# Designing a nanobody against ribosomal protein uL10

The target is the bacterial large ribosomal subunit protein uL10.

Target sequence: MPTAEKETRVRELTEAIARSKSIVLTNFTGMNVDLVTKMRRRLREAHVEYIVEKNTLTKLALAERGVQDLHPYLEGPTGIALGADEIAGAKVLADFAKEFEKPALKAAYVGGQLYDSDGIKILAQLPPREVLLGQLIGALRSPLQGFVGVLSGSLRQLVGTVDAIAKKKQG

Starting nanobody, numbered sequentially along its chain: QVQLVESGGGLVQPRGSLRLSCAASGFWDSIFMMSWYRQAPGKEREMVSTIRFEDDSTNYSDSVKGRFTISRDNAKNTVYLHMNSLKPEDTAVYYCNALTTYENPWGQGTQVTVSS

The two are predicted to dock like this:
């Protein structure tokens, strides 16, 4: 049973996850503290919280919110980007990783859908606006739901991302 | 909120040794990585050593590898830098820094001077 401090940290993380519209998991191996500080500043400017926590506590918080699909990605040094919208976390992190070659992007959970590292790159490059909604929404409606590894491998596609953007825009 | 205070600096002869301490107050268990940096007069601050709290893995800059050792003491909420075989080039203000849950605080620094 966790200590009172651990219980508080899990509760705080659970509440942060509940407030978020997107979760992006990063591997910050090889990042020094200066680089993490720069990354945290850019994320804060985009209204993305960046939380570093023990993987065991993160697993508890994600399970509380029904997001167990991310559990396989919680190995090694993991930072958690929690965005107020569906795209900002992925975009800032992908741009940062392109510039500095770190962090590695592990997975994302957006709109009830799991994305692997390739899916995050696609998500980060999508037009943020209504353009995708007007052109694609009717054809890309029914993404498969399933187990993390299999689903993410077969669904590195625009469907879930466009649908999540469409629902946010219409919603 | 984690606050960091460095101590243990001073004047030392070449080839001498010093132990720097970085004491943390606040939530010790919210620290995931601690690092030592140094800044010599007229130079940019540079990384010296890092310890990751999850597995105690360490990293060192090439200029100090084999001479400096980073370690921690959980009972005292303190990270140490054991500096051996000191050289005049090691003269600098030494800072500790931490990666915590929400922020990356810095200490105020402690002066190390190696006489020439």

All structures and binding effects here are predictions rather than measurements, and they may be mistaken.

## Around the CDR3 and CDR1 loops

What does tyrosine in place of Thr100, in the binder's CDR3, do?

Prediction: The mutant is level with the starting design by the score, so the start is kept. Either residue hydrogen-bonds to target Arg40 through its backbone, which probably makes the side chain less important. Binder Tyr102 gains a hydrogen bond to target Glu12, without evident benefit.

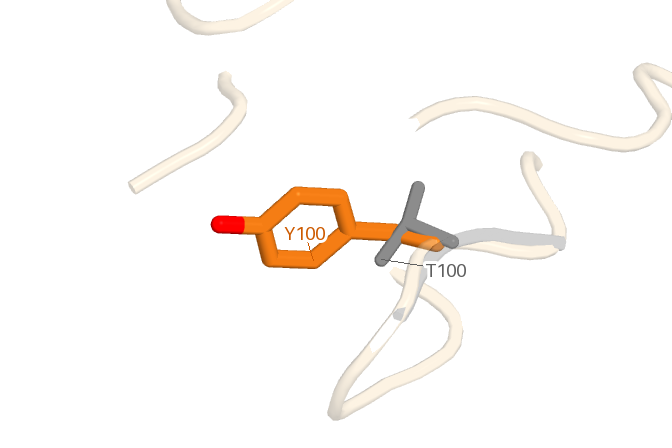
Tyrosine in place of Thr100, with no target residue near enough to draw; close-ups show old side chains in gray, new ones in orange and target residues in blue. Only one of the repeated predictions is pictured each time, with dashes for its possible hydrogen bonds; the description keeps to bonds found in a majority of the models.

What if the binder has glutamine in place of Asp29 and tyrosine in place of both Phe32 and Asn104?

Prediction: This is expected to impair binding severely, and the start is retained. The mutant cannot be placed reliably on the target. Originally, binder Phe32 lies against target Val52, Glu53 and Lys54, while binder Asn104 hydrogen-bonds to target Val33, Thr37 and Arg40. Larger side chains might crowd either site, but no single substitution can be blamed.

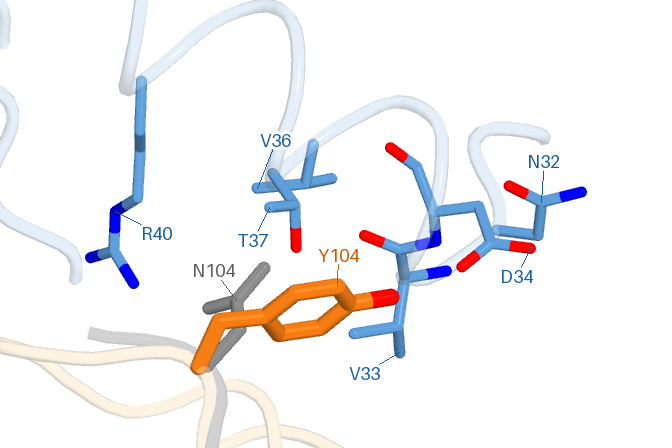
Tyrosine in place of Asn104, overlaid on the earlier pose near target Val33, Thr37 and Arg40.

How does the binder fare with isoleucine in place of Ser30, tyrosine in place of Phe32 and asparagine in place of Glu54?

Prediction: It is far inferior by the score and is dropped. No dependable binding position emerges. Binder Ser30 and Glu54 only graze the target in the starting design, so suspicion falls on Tyr32, shared with the previous mutant, though it is never tested alone.

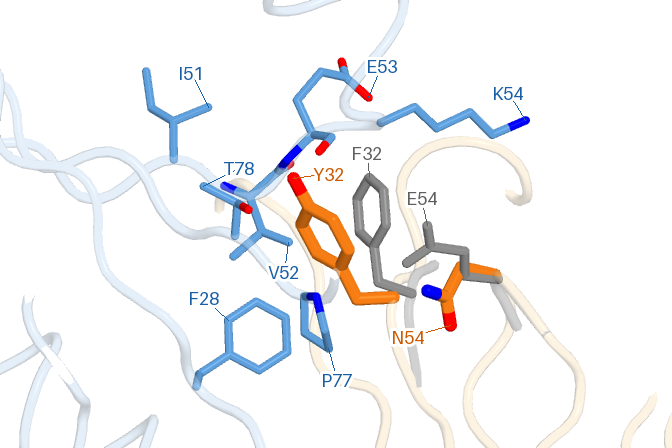
Tyrosine in place of Phe32 and asparagine in place of Glu54, overlaid on the earlier pose with target Phe28, Val52, Glu53, Lys54 and Pro77.

Does alanine in place of Asp29, in CDR1, matter?

Prediction: Binding is predicted to stay much the same, and Asp29 remains. Alanine removes a negative charge near the similarly charged target Glu5 and keeps the backbone hydrogen bond to target Arg9. Binder Thr101 also gains a bond to that arginine. Relieving the repulsion is apparently not enough.

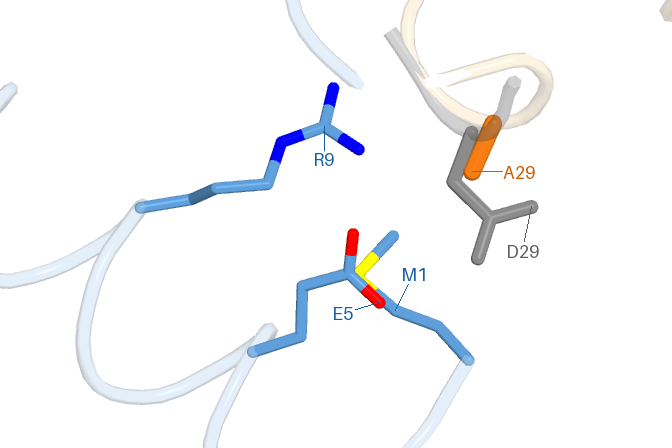
Alanine in place of Asp29, beside target Met1, Glu5 and Arg9.

## CDR2 and the target's Arg40 patch

What comes of leucine in place of Arg52, in CDR2?

Prediction: The substitution is predicted to improve binding, and the mutant becomes the best design so far. Arginine rests on target Pro77, whereas leucine only brushes it and target Phe28. Binder Glu54 now settles against target Gly76. These contacts do not fully explain the gain, but an uncharged side chain may suit the nonpolar surroundings.

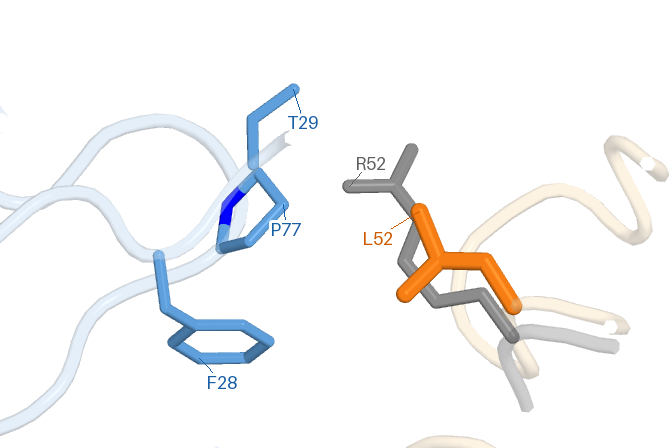
Leucine in place of Arg52, near target Phe28, Thr29 and Pro77.

What happens with glycine in place of Asn104, in CDR3?

Prediction: Glycine is predicted to destabilize the complex greatly, so Asn104 stays. The asparagine touches target Val33 and hydrogen-bonds to target Thr37 and Arg40, while glycine makes only a glancing contact with Arg40. Binder Glu103 also loses its backbone bond to that arginine. New packing by binder Met33 does not compensate, suggesting that the amide helps anchor the loop.

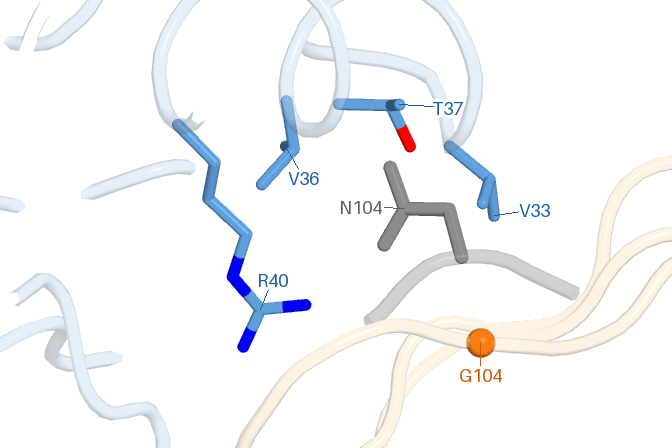
Glycine in place of Asn104, facing target Val33, Val36, Thr37 and Arg40.

And glycine in place of the binder's neighboring Glu103?

Prediction: This mutant is inferior by the score and is set aside. Both residues make the same backbone hydrogen bond to target Arg40, so the contacts offer no explanation. Glycine may make the loop too flexible.

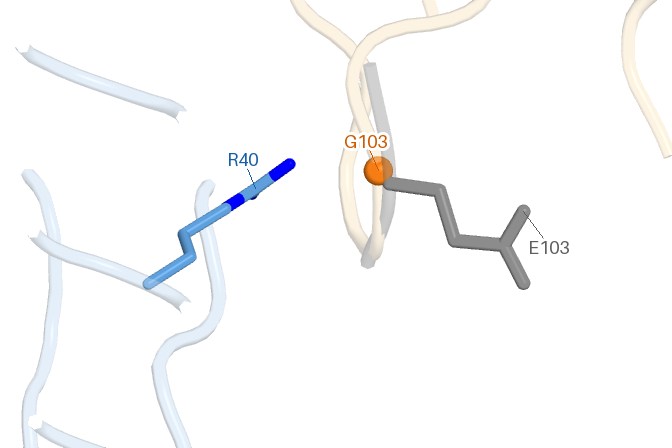
Glycine in place of Glu103, next to target Arg40.

What is the effect of tyrosine in place of Glu54, in CDR2?

Prediction: Tyrosine is predicted to stabilize the complex and joins Leu52 in the best design so far. Glutamate only leans on target Gly76. Tyrosine covers both Gly76 and Pro77 and hydrogen-bonds to the Gly76 backbone. A flat ring with a polar tip plausibly suits this loop, where glycine leaves the backbone accessible. Binder Met33 also gains packing on target Met31, Asn32 and Val33.

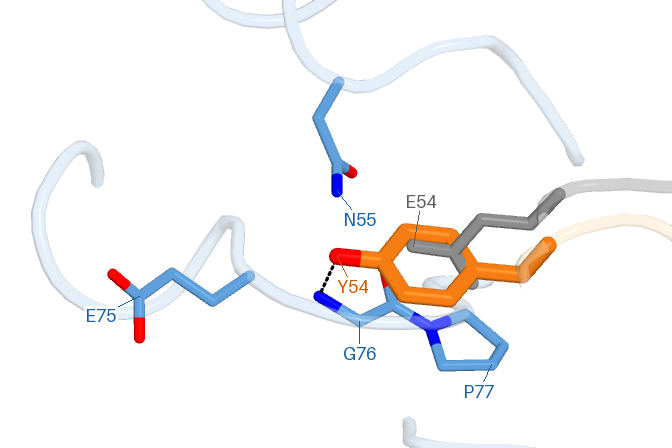
Tyrosine in place of Glu54, with target Glu75, Gly76 and Pro77.

## The target's strand edge and N-terminal helix

How does isoleucine in place of Thr101, in CDR3, compare?

Prediction: It is predicted to impair binding, so threonine is kept. Both residues use their backbone to bond with target Arg40 and Val52, but threonine's hydroxyl adds another hydrogen bond to the Val52 backbone. Losing it probably outweighs isoleucine's packing on target Arg9 and the new salt bridges from binder Asp29 to target Arg9 and Lys54. Binder Tyr37 also loses its bond to target Val33.

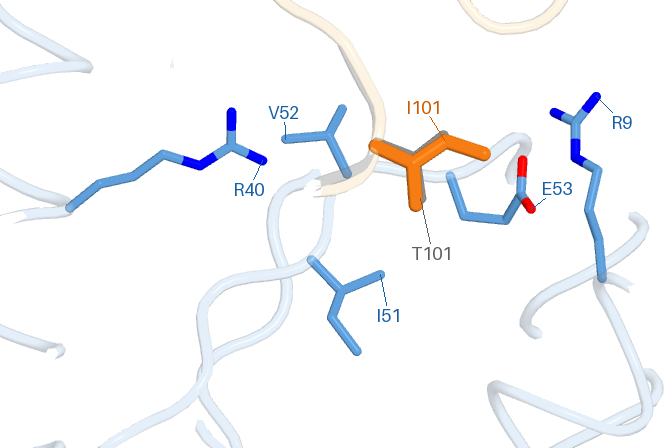
Isoleucine in place of Thr101, among target Arg9, Arg40, Ile51 and Val52.

What if the binder takes tyrosine in place of Trp28, glutamate in place of Tyr54 and serine in place of Glu103?

Prediction: The score rates this mutant far inferior, and it is discarded. Binder Tyr28 gains a backbone bond to target Arg9, and Ser103 preserves the one to target Arg40. Binder Glu54, however, gives up the hydrogen bond to target Gly76 and the packing on Pro77. That reverses an earlier gain and probably contributes, though the other substitutions may too.

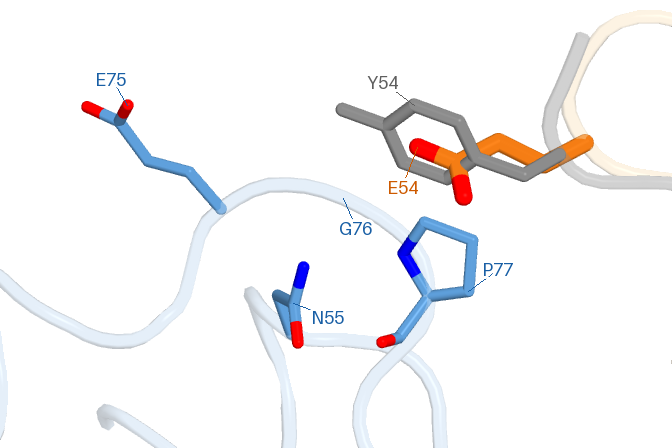
Glutamate in place of Tyr54, near target Glu75, Gly76 and Pro77.

What follows from threonine in place of Asp29, asparagine in place of Ser30 and tyrosine in place of Ser35, all in CDR1?

Prediction: The mutant is superior by the score and becomes the best design so far. Binder Thr29 replaces the repulsion near target Glu5 with hydrogen bonds to Glu5 and Arg9, and rests on target Met1. Binder Asn30 bonds to target Arg9, which serine hardly reaches.

Binder Tyr35 trades serine's hydrogen bond to the target Val33 backbone for one to the Met31 backbone, and lies against target Asn32 and Val33. Binder Tyr37 and Trp106 also close in on that valine as binder Met33 loses its contacts. The credit belongs to the three substitutions as a set.

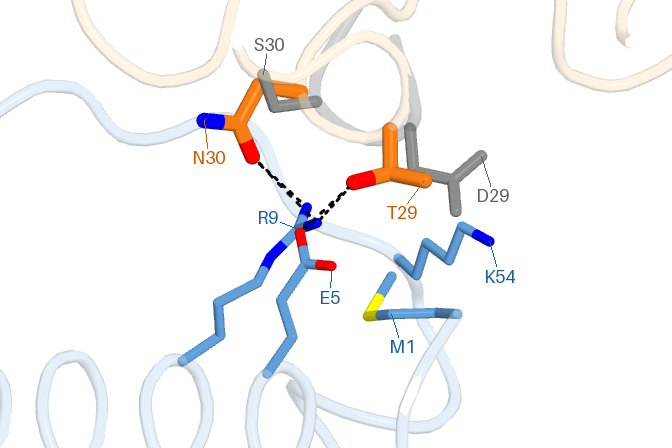
Threonine in place of Asp29 and asparagine in place of Ser30, with target Met1, Glu5, Arg9 and Lys54.

## Nonpolar contacts and their surroundings

What does serine in place of Leu99, in CDR3, do?

Prediction: Serine is predicted to impair binding sharply, and leucine stays. Leucine nestles among target Phe28, Val36 and Val52, whereas the mutant yields no trustworthy arrangement. A small polar side chain probably leaves this hydrophobic site unfilled.

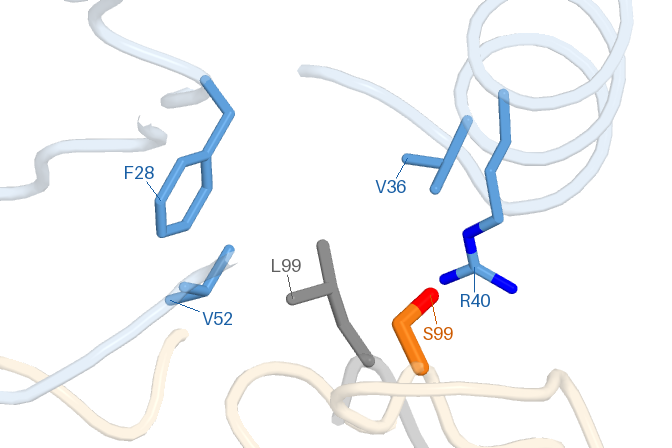
Serine in place of Leu99, with target Phe28, Val36, Arg40 and Val52.

How about a binder with isoleucine in place of Thr29, glutamate in place of Tyr54 and leucine in place of Glu103?

Prediction: Together they are predicted to destabilize the complex markedly, and none is kept. Binder Ile29 packs on target Met1, Glu5 and Arg9 but lacks threonine's side-chain hydrogen bonds. Binder Glu54 again forfeits tyrosine's extra contacts, while Leu103 keeps the backbone bond to target Arg40. Binder Leu99 and Thr101 also lose contacts with target Val52, so the cause may be spread over several sites.

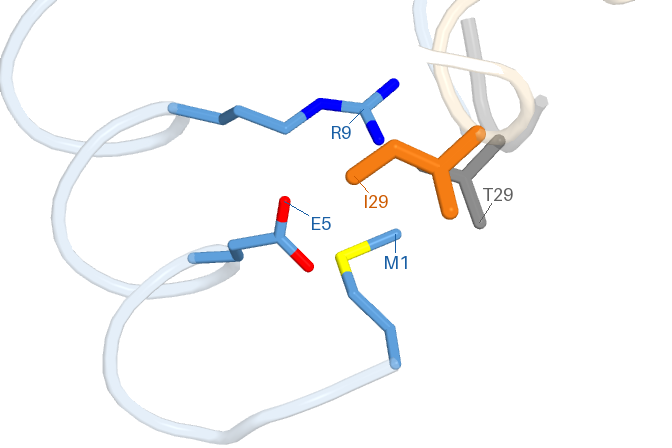
Isoleucine in place of Thr29, beside target Met1, Glu5 and Arg9.

What if the binder carries valine in place of Tyr35, methionine in place of Tyr54 and glutamine in place of Asn97?

Prediction: It is far inferior by the score, leaving the best design so far unchanged. Binder Val35 and Met54 retain some packing but lose the tyrosines' hydrogen bonds to the backbone of target Met31 and Gly76. Binder Gln97 still touches target Val33 and adds a bond to Thr37. The lost hydroxyls may matter, but their effect is not isolated.

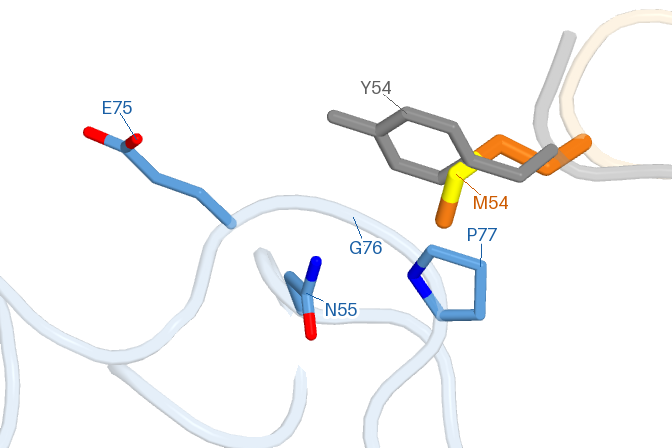
Methionine in place of Tyr54, near target Glu75, Gly76 and Pro77.

How does isoleucine in place of Phe32, in CDR1, fare?

Prediction: A large loss of binding is predicted, so Phe32 remains. Its ring spans target Val52, Glu53 and Lys54, while the mutant has no convincing fit to the target. Isoleucine is also hydrophobic, so the ring's size and flat shape seem to matter.

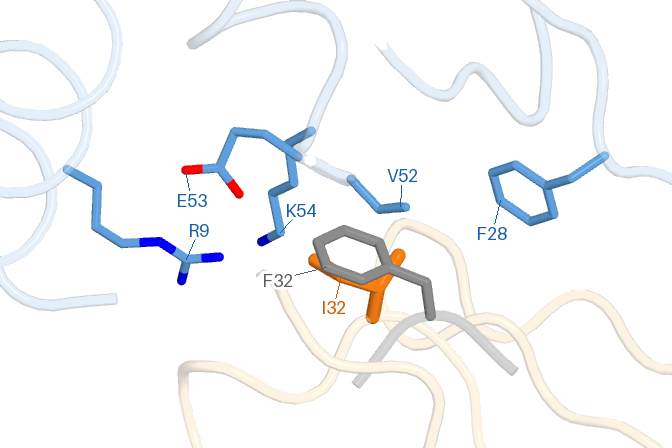
Isoleucine in place of Phe32, with target Phe28, Val52, Glu53 and Lys54.

What about isoleucine in place of the binder's Leu99?

Prediction: This substitution is predicted to destabilize the complex substantially and is not adopted. Isoleucine keeps contact with target Phe28 and Val36 but misses Val52, and binder Tyr102 loses its backbone bond to target Arg40. Branching closer to the backbone may shorten the side chain's reach.

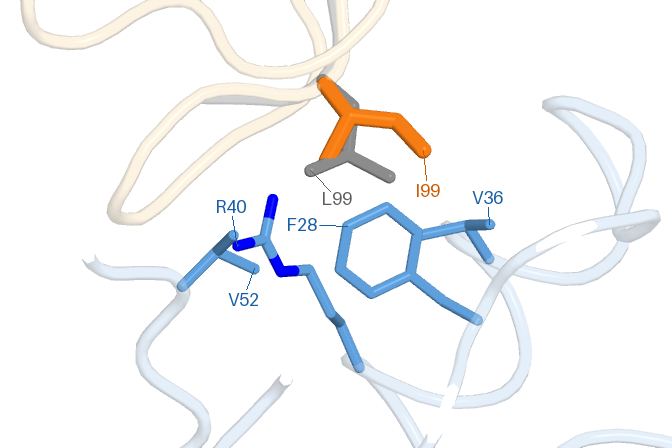
Isoleucine in place of Leu99, among target Phe28, Val36, Arg40 and Val52.

And methionine in place of the binder's Leu99?

Prediction: The two are comparable by the score, and leucine is retained. Methionine reaches target Phe28, Val36 and Val52 alike, although binder Thr101 and Glu103 lose backbone bonds to target Arg40. Seen alongside serine and isoleucine, this suggests that the site needs a nonpolar side chain touching all three residues.

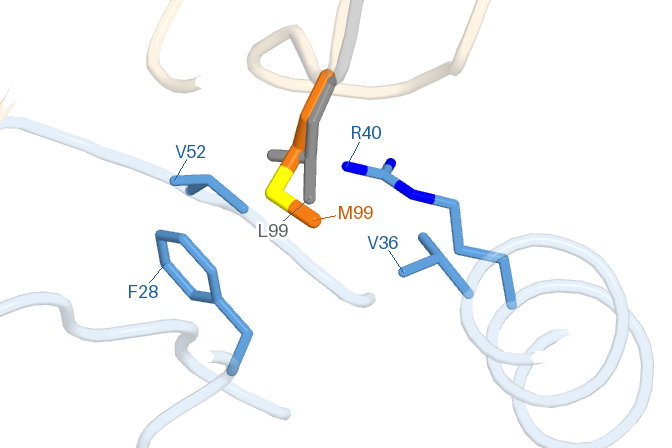
Methionine in place of Leu99, among target Phe28, Val36, Arg40 and Val52.

## What the target wants from a binder

The best design overall carries Thr29, Asn30, Tyr35, Leu52 and Tyr54. It is far superior to the start by the score, and its interface is modelled with confidence.

Final sequence: QVQLVESGGGLVQPRGSLRLSCAASGFWTNIFMMYWYRQAPGKEREMVSTILFYDDSTNYSDSVKGRFTISRDNAKNTVYLHMNSLKPEDTAVYYCNALTTYENPWGQGTQVTVSS

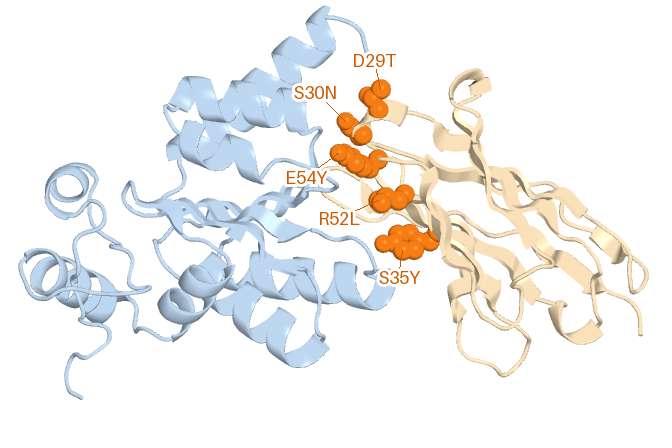
The final complex, with the target in pale blue, the binder in pale orange and side chains that differ from the start as orange spheres.

The predictions favor a nonpolar core, with leucine or methionine at binder position 99 against target Phe28, Val36 and Val52, and phenylalanine at 32 over target residues 52 to 54. Beside it, binder residues 100 to 103 offer their backbone to target Arg40, Asn104 adds its amide, and the Thr101 hydroxyl bonds to the target Val52 backbone.

At the target's Gly76 and Pro77 loop, the predictions prefer binder Leu52 and Tyr54 to the original charged residues. As a group, they also favor neutral polar residues at binder positions 29 and 30, facing target Glu5 and Arg9, and tyrosine at 35, against target residues 31 to 33.

They argue against serine or isoleucine at binder position 99, isoleucine at 32 or 101, glycine at 103 or 104 and, less certainly, tyrosine at 32.